Q: The target is a DUF1566 domain-containing protein from Gammaproteobacteria.

Target sequence: MKGWILGLSLQLLAAPLLAEEVMTVIGPVQQIEVIEIGQGPNTAVDSCKDYSVSAEEVADFLRHAIVITNRQEHDWYLYGPCYATGTLTSRYGQWYWLLRNMGTGWLTPVTGETLVLGDPRQESSLEGD

Starting minibinder: EIELEVELLQVTPDPSDKKKKTRYYSVGVIILINEDGKESMLLVQPELDEKKGKVIKKIEYKNKKGEEIELELEVKLEDGEIVAEVEIIKN

Modelled complex:
């Protein structure tokens, strides 16, 4: 019972977990956890192995992301092959997230479709609005 | 015994934004499903073609009892606003 300090000292720096509540397009979310980083297709896996994202960076993406269609994803954003994945929690339960290195991502609930997201700060310059 | 409510999360781009001309809108929709006092949600993201003026999306939902429920979501552009309605087609 005297190991009080050990609990804090042994606390791993959980850069892949953010407990703080974040306001997003699906309302408040929390428990953002990074599960996999450095992911990519076989043709890009070596160049993607150094891609990483912290839970705070995922939170920053979600804080600014807007809902887009697959067509808007292809038209408004550059494709980045590298991605990270993880989980988060909302009032509706747990979601899986995928974040790509060029400003798009996905949210997948237990039930329903995958929501496609884009960070408008990372849109490519498109004329013809 | 099943009550449905629809909420629009976001329409992208904003239909009132004259600088963001588009033929297609992304419409983020939550369908709230109340079954015997238990609420669940279903997220869908229809794409609305401005030229057609509406989109109809059929959604199969499996509730917690394992029952298949078919919903029909209609999203349309009325007087410059996006509106959405949902109903049960099959229970």
């Amino acid at each position: 019972m005297k190991g009080w300090i050990l609990g804090l000292s042994l606390q791993l720096l959980a850069a892949p977990l953010l407990a703080e509540e974040v306001m997003t397009v699906i309302g408040p979310v929390q428990q953002i956890e990074v599960i996999e980083i450095g992911q990519g297709p076989n043709t890009a896996v070596d160049s993607c192995k150094d891609y990483s994202v912290s839970a705070e960076e995922v939170a920053d993406f979600l804080r600014h992301a807007i809902v887009i269609t697959n067509r808007q994803e292809h038209d408004w954003y550059l494709y980045g092959p590298c991605y990270a994945t993880g989980t988060l929690t909302s009032r509706y339960g747990q979601w899986y997230w995928l974040l790509r290195n060029m400003g798009t991502g996905w949210l997948t609930p237990v039930t329903g479709e995958t929501l496609v997201l884009g960070d408008p700060r990372q849109e490519s310059s498109l004329e013809g609005d | 015994e099943i009550e449905l409510e629809v909420e629009l999360l976001q329409v992208t781009p904003d239909p009132s934004d004259k600088k963001k001309k588009t033929r297609y809108y992304s419409v983020g929709v939550i369908i709230l499903i109340n079954e015997d006092g238990k609420e669940s949600m279903l997220l869908v993201q229809p794409e609305l073609d401005e030229k057609k003026g509406k989109v109809i999306k059929k959604i199969e939902y499996k509730n917690k009892k394992g029952e298949e429920i078919e919903l029909e979501l209609e999203v349309k552009l009325e007087d410059g606003e996006i509106v959405a309605e949902v109903e049960i087609i099959k229970n």

All structures and effects on binding here are computed predictions, not measurements.

The first candidate changes L to Q at position 9 and Y to W at position 25. Binder L9 grazes target V25 and I26, while Y25 has no steady contact. Does this improve recognition of the target?

A: No, predicted recognition worsens, and the starting design remains the parent. No reliable bound pose emerges, so neither change can be singled out.

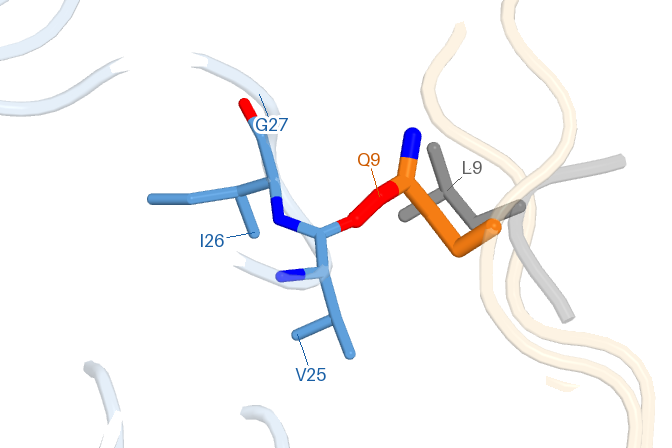
L to Q at position 9 beside target V25 and I26, with the old side chain gray, the new one orange and target residues blue. Each close-up shows one of several predicted models, with close polar atoms joined by dashes; the discussion ignores those that don't recur across predictions.

Q: Rate L to N at position 32 with E to G at position 47. Binder L32 rests against target Y92, and E47 touches and hydrogen-bonds to target T69.

A: Harmful, most likely, so the parent stays. The prediction cannot place this binder confidently. Losing a hydrophobic side chain or putting flexible glycine in a strand could each be responsible.

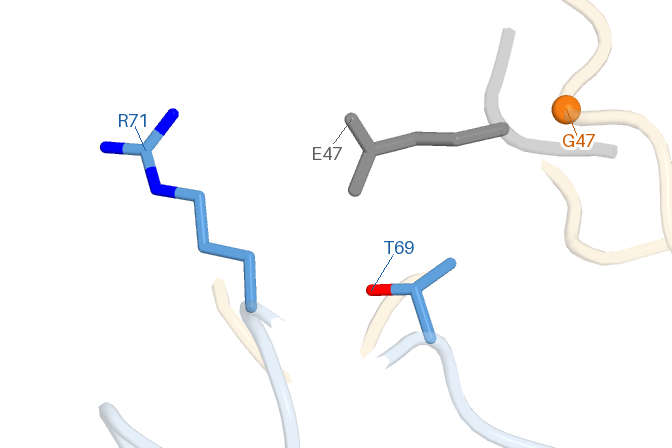
E to G at position 47, with target T69 and R71.

Q: Are M to F at position 41, L to V at position 43 and K to E at position 52 tolerated without loss of affinity? Binder M41 touches target Y92 and W95, and L43 touches target W95 and L115. Their backbones bond to target T111 and E113, respectively. K52, in a loop, has no steady contact.

A: Yes, and predicted affinity even improves, making this the parent. F41 keeps only target Y92, and E52 makes no contact. V43 nestles against target W95, P109 and L115 and pairs its backbone with both T111 and E113, while binder Q10 gains target V25. Valine favors strands and may suit this pairing, though its effect is not isolated.

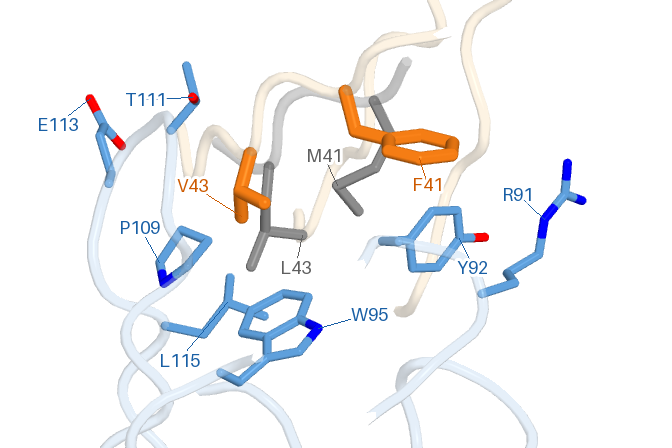
L to V at position 43 and M to F at position 41, with target Y92, W95, P109 and L115.

Q: Do V to S at position 43 and E to F at position 47 improve recognition? V43 sits in that hydrophobic patch, and E47 meets target T69 and forms a salt bridge with R71.

A: No, predicted recognition worsens sharply, with no dependable pose, and both are dropped. Serine probably covers the patch poorly, and phenylalanine cannot form a salt bridge.

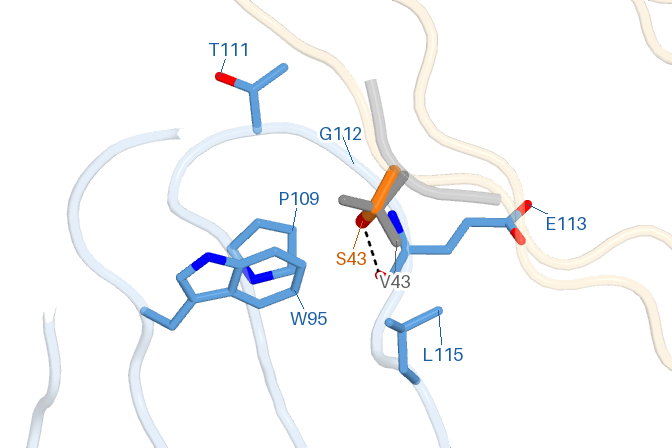
V to S at position 43, with target W95, P109 and L115.

Q: Rate Y to F at position 25 with L to Y at position 42. Binder Y25 brushes target T69, and L42 lies against target T111.

A: Strongly beneficial, most likely, and this becomes the parent. Y42 spans target T111 and G112, F25 lightly touches target T69 and Q72, and binder S26 gains a hydrogen bond to the backbone of target V67. A flat ring may suit the backbone that glycine leaves exposed, but either change could supply the gain.

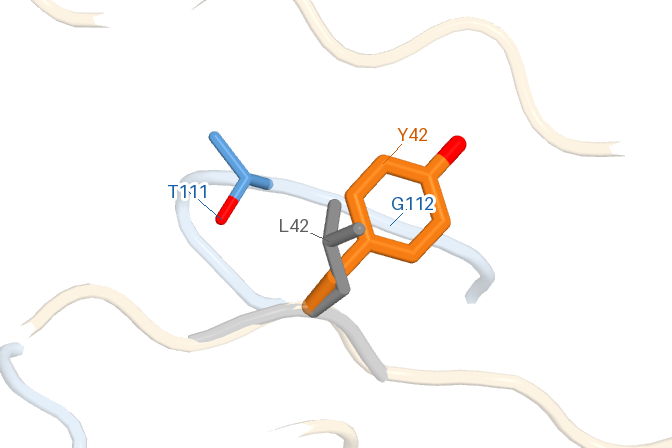
L to Y at position 42, with target T111 and G112.

Q: Are S to A at position 26, V to A at position 43 and L to I at position 48 tolerated? S26 bonds to target V67 and touches I68 and T69, V43 fills the hydrophobic patch, and L48 has no steady partner.

A: No, predicted affinity is lost, and the parent stands. A26 and I48 make no steady contact, and A43 no longer reaches target L115. The pose shifts, bringing binder L9 onto target Y92 but breaking binder T12's bonds to target V67 and Q72. Underfilling the patch may contribute.

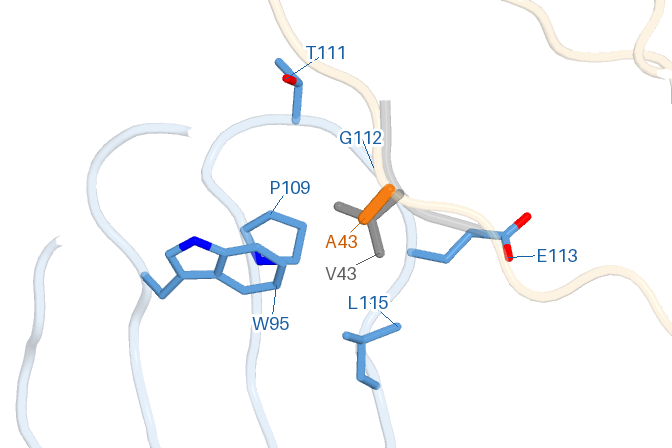
V to A at position 43, with target W95, P109 and L115.

Q: Do L to A at position 9, I to V at position 30 and E to M at position 39 improve recognition? L9 touches target I26, I30 touches target Y92, and E39 forms a salt bridge with target R91.

A: No, predicted recognition is far worse, so none is kept. No credible pose remains to explain it, though trimming two hydrophobic contacts together is a plausible cost.

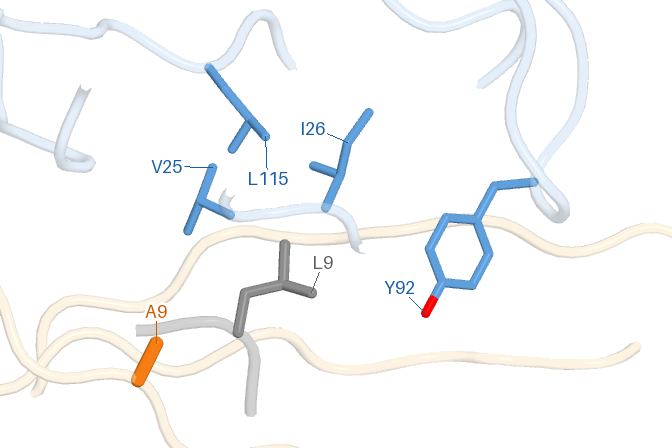
L to A at position 9, laid onto the parent's pose, with target V25, I26 and Y92.

Q: Rate G to L at position 28 with Q to S at position 45. G28 skims target V67. Q45 lies against target V67 and L115 and hydrogen-bonds to I68, V116 and E113.

A: Harmful, most likely, and the parent is retained. L28 finds no steady partner, S45 keeps only its backbone bond to target E113, and the pose shifts. Serine may be too short to replace glutamine here, or leucine's bulk may displace the binder.

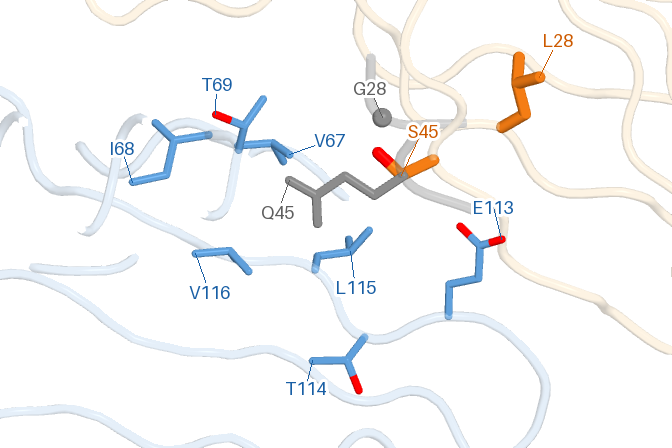
Q to S at position 45 and G to L at position 28, with target V67, I68, E113 and L115.

Q: Are S to A at position 26, D to E at position 49 and I to L at position 88 tolerated? Only S26 contacts the target, at V67, I68 and T69.

A: Yes, and predicted affinity even improves, giving a new parent. None of the new residues touches the target steadily. The binder shifts, losing its T12 bonds and Q10's contact with target I66, while L9, F25 and V27 gain target Y92, T69 and V67, respectively. That packing may compensate, but similar shifts accompany two earlier losses, so the shift alone is no explanation.

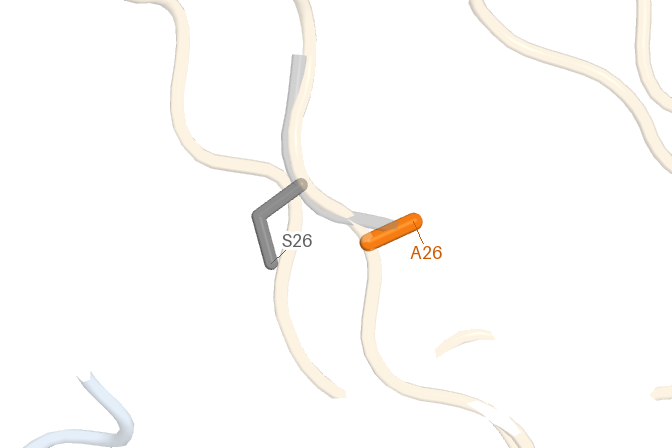
S to A at position 26, with the old binder laid onto the new pose and no target residue close enough to draw.

Q: Do P to K at position 13 and P to V at position 46 improve recognition? Both prolines sit in binder strands without steady target contact.

A: Yes, predicted recognition improves, and both carry forward. Neither new residue contacts the target, but binder E47 regains target T69 and the R71 salt bridge, while Q45 loses a hydrogen bond to target E113. Proline lacks a backbone hydrogen-bond donor, so replacing it may make the strands more regular.

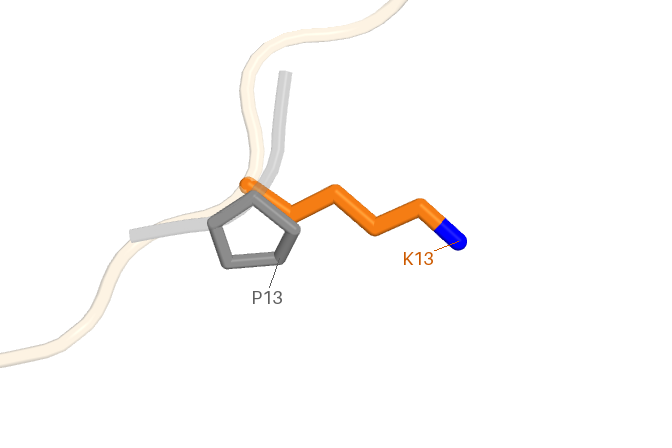
P to K at position 13, with no target residue close enough to draw.

Q: Rate Q to V at position 10 with E to Q at position 47. Q10 touches target V25 and V67 and bonds to the V67 backbone. E47 meets target T69 and R71.

A: Harmful, most likely, so the parent stays. V10 retains only target V25, Q47 just grazes target T69, and binder D14 also loses its salt bridge to target R71. Removing the hydrogen bond, the negative charge or both probably accounts for this.

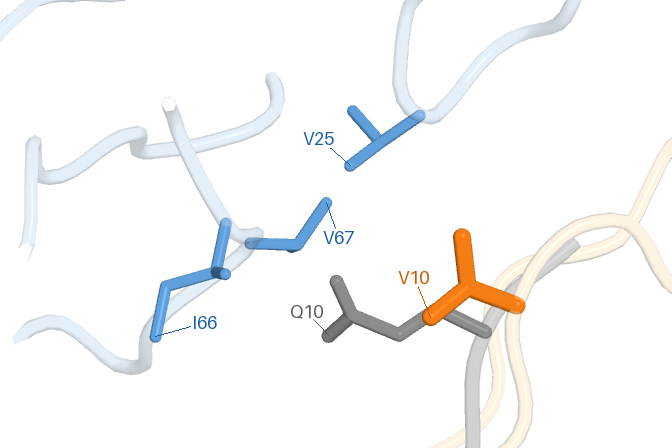
Q to V at position 10, with target V25, I66 and V67.

Q: Are E to R at position 39 and V to I at position 43 tolerated? E39 pairs with target R91, and V43 sits against target W95, P109 and L115.

A: Yes, with predicted affinity about unchanged, and the parent is kept. R39 loses the salt bridge, while I43 preserves valine's contacts and adds target Y92. Either that bridge matters little or the changes offset each other.

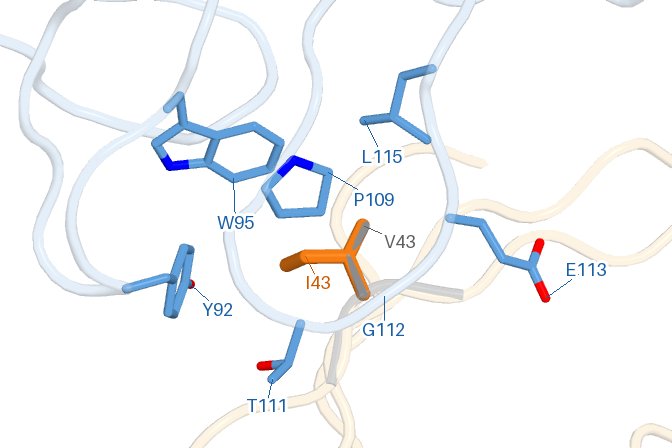
V to I at position 43, with target Y92, W95, P109 and L115.

Q: Do Q to V at position 10 and Y to F at position 42 improve recognition? Q10 touches target V25 and bonds to V67, while Y42 covers target T111 and G112.

A: No, predicted recognition worsens, and neither is adopted. F42 keeps both contacts, but V10 only brushes its partners. Binder D14 loses its salt bridge to target R71, although E7 gains one to target R91. Valine's inability to hydrogen-bond through its side chain seems the likelier cause.

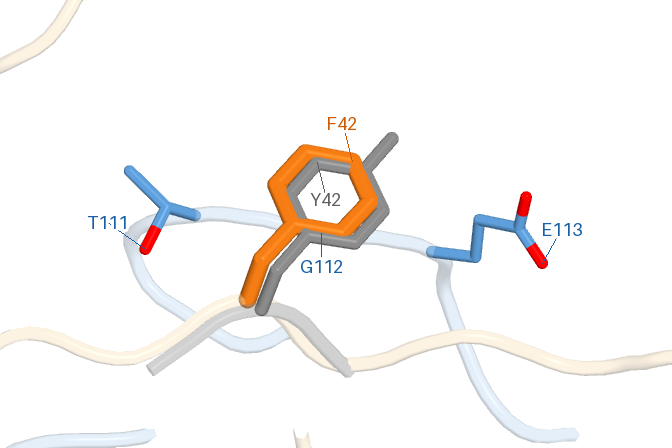
Y to F at position 42, with target T111, G112 and E113.

Q: Rate Q to L at position 10, F to Y at position 25 and V to A at position 43. Q10 bonds to target V67, F25 lies across target V67, I68 and T69, and V43 occupies the hydrophobic patch.

A: Very harmful, most likely, leaving the parent in place. L10 touches target V67 without the bond, Y25 keeps only T69, and A43 loses L115. Both salt bridges to target R71 disappear too. Several weakened contacts probably add up.

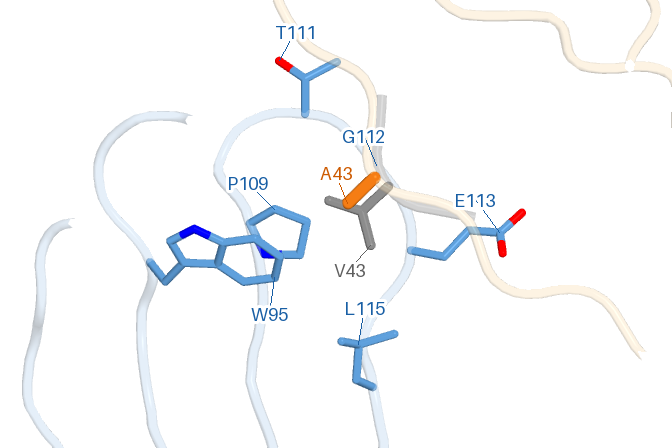
V to A at position 43, with target W95, P109 and L115.

Q: Are L to Y at position 9, V to Y at position 29 and Y to N at position 42 tolerated? L9 touches target I26 and Y92, V29 also meets Y92, and Y42 covers target T111 and G112.

A: No, predicted affinity falls steeply, and the candidate is discarded. Without a trustworthy pose the reason is uncertain: two new rings may crowd target Y92, and asparagine offers less packing surface.

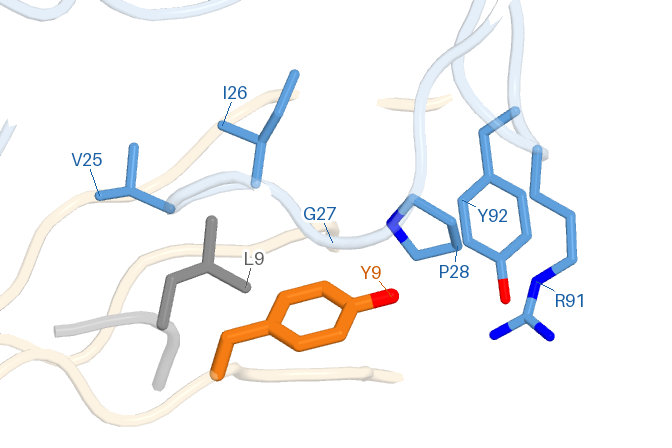
L to Y at position 9, with target V25, I26 and Y92.

Q: Do D to E at position 14 and Y to F at position 42 improve recognition? D14 forms a salt bridge with target R71, and Y42 rests on target T111 and G112.

A: No, predicted recognition is essentially unaffected, and the parent stays. E14 hydrogen-bonds to target Q72 instead, and F42 keeps tyrosine's contacts. The hydroxyl looks dispensable, which points to valine at position 10 as the problem in the earlier F42 candidate.

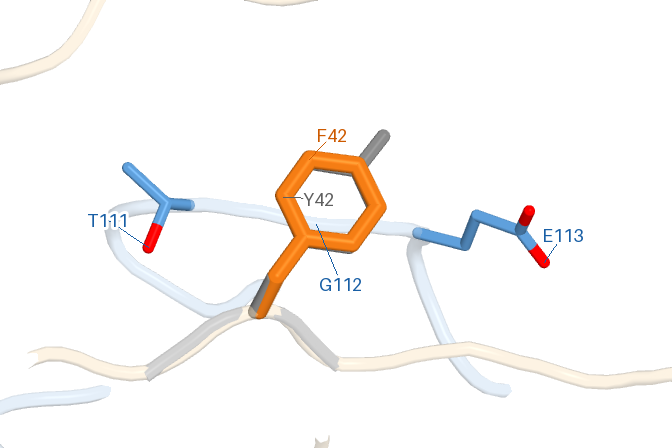
Y to F at position 42, with target T111, G112 and E113.

Q: Rate F to Y at position 41, V to R at position 43 and Y to R at position 61. F41 lies against target R91 and Y92, V43 fills the patch at target W95, and Y61 touches target T111.

A: Very harmful, most likely, and none carries forward. The binder has no convincing placement. Burying arginine's charge in the hydrophobic patch is a plausible cause, though the other changes may contribute.

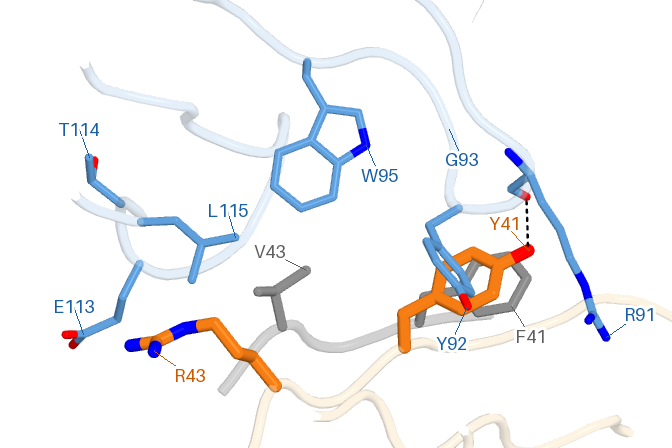
V to R at position 43 and F to Y at position 41, with target R91, Y92, W95 and L115.

Q: Are F to S at position 25 and Y to K at position 42 tolerated? F25 covers target V67, I68 and T69, and Y42 covers target T111 and G112.

A: No, predicted affinity is lost, and the parent holds. S25 merely grazes target T69, and K42 keeps only target T111. Binder E47 and Y61 lose their target contacts as well. The rings probably supply broad packing that these polar replacements cannot.

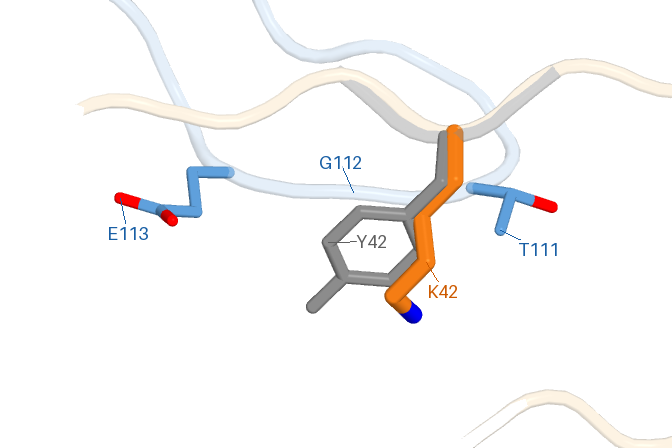
Y to K at position 42, with target T111, G112 and E113.

Q: Which design is best overall?

A: The candidate that replaces the prolines at positions 13 and 46, which is predicted to bind far better than the start. It carries K13, F25, A26, F41, Y42, V43, V46, E49, E52 and L88.

Final sequence: EIELEVELLQVTKDPSDKKKKTRYFAVGVIILINEDGKESFYVVQVELEEKEGKVIKKIEYKNKKGEEIELELEVKLEDGEIVAEVELIKN

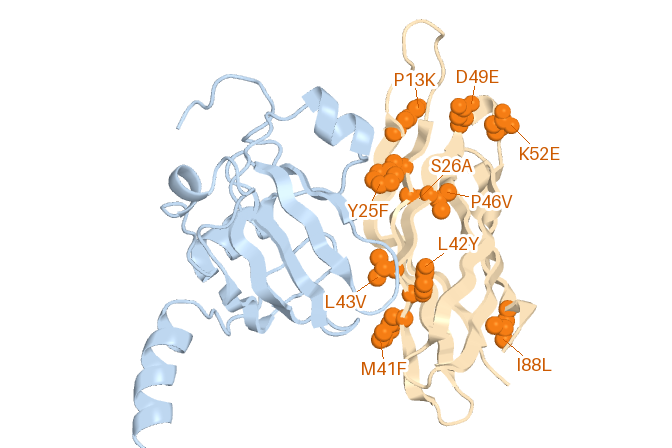
The final complex, with the target pale blue, the binder pale orange and side chains that differ from the start as orange spheres.

Q: What does this target want from a binder?

A: The predictions favor a strand that pairs its backbone with target T111 and E113 and presents valine or isoleucine at position 43 to target W95, P109 and L115. Beside it, they favor tyrosine or phenylalanine at position 42, over target T111 and G112. In the best design, binder F25 covers target V67 to T69, while binder L9, V29 and F41 gather around target Y92.

The favored polar contacts are glutamine at position 10, bonding to the backbone of target V67, and acidic residues at positions 14 and 47 near target R71. Glutamine also stays at position 45, whereas the salt bridge from position 39 appears less important. Replacing strand prolines may help even without direct contact.

Because the changes come in groups, individual preferences remain inferences. With that caution, the predictions disfavor small, polar or charged residues at position 43, aliphatic residues at position 10, loss of the charge at position 47, and giving up the rings at positions 25 and 42 for polar side chains.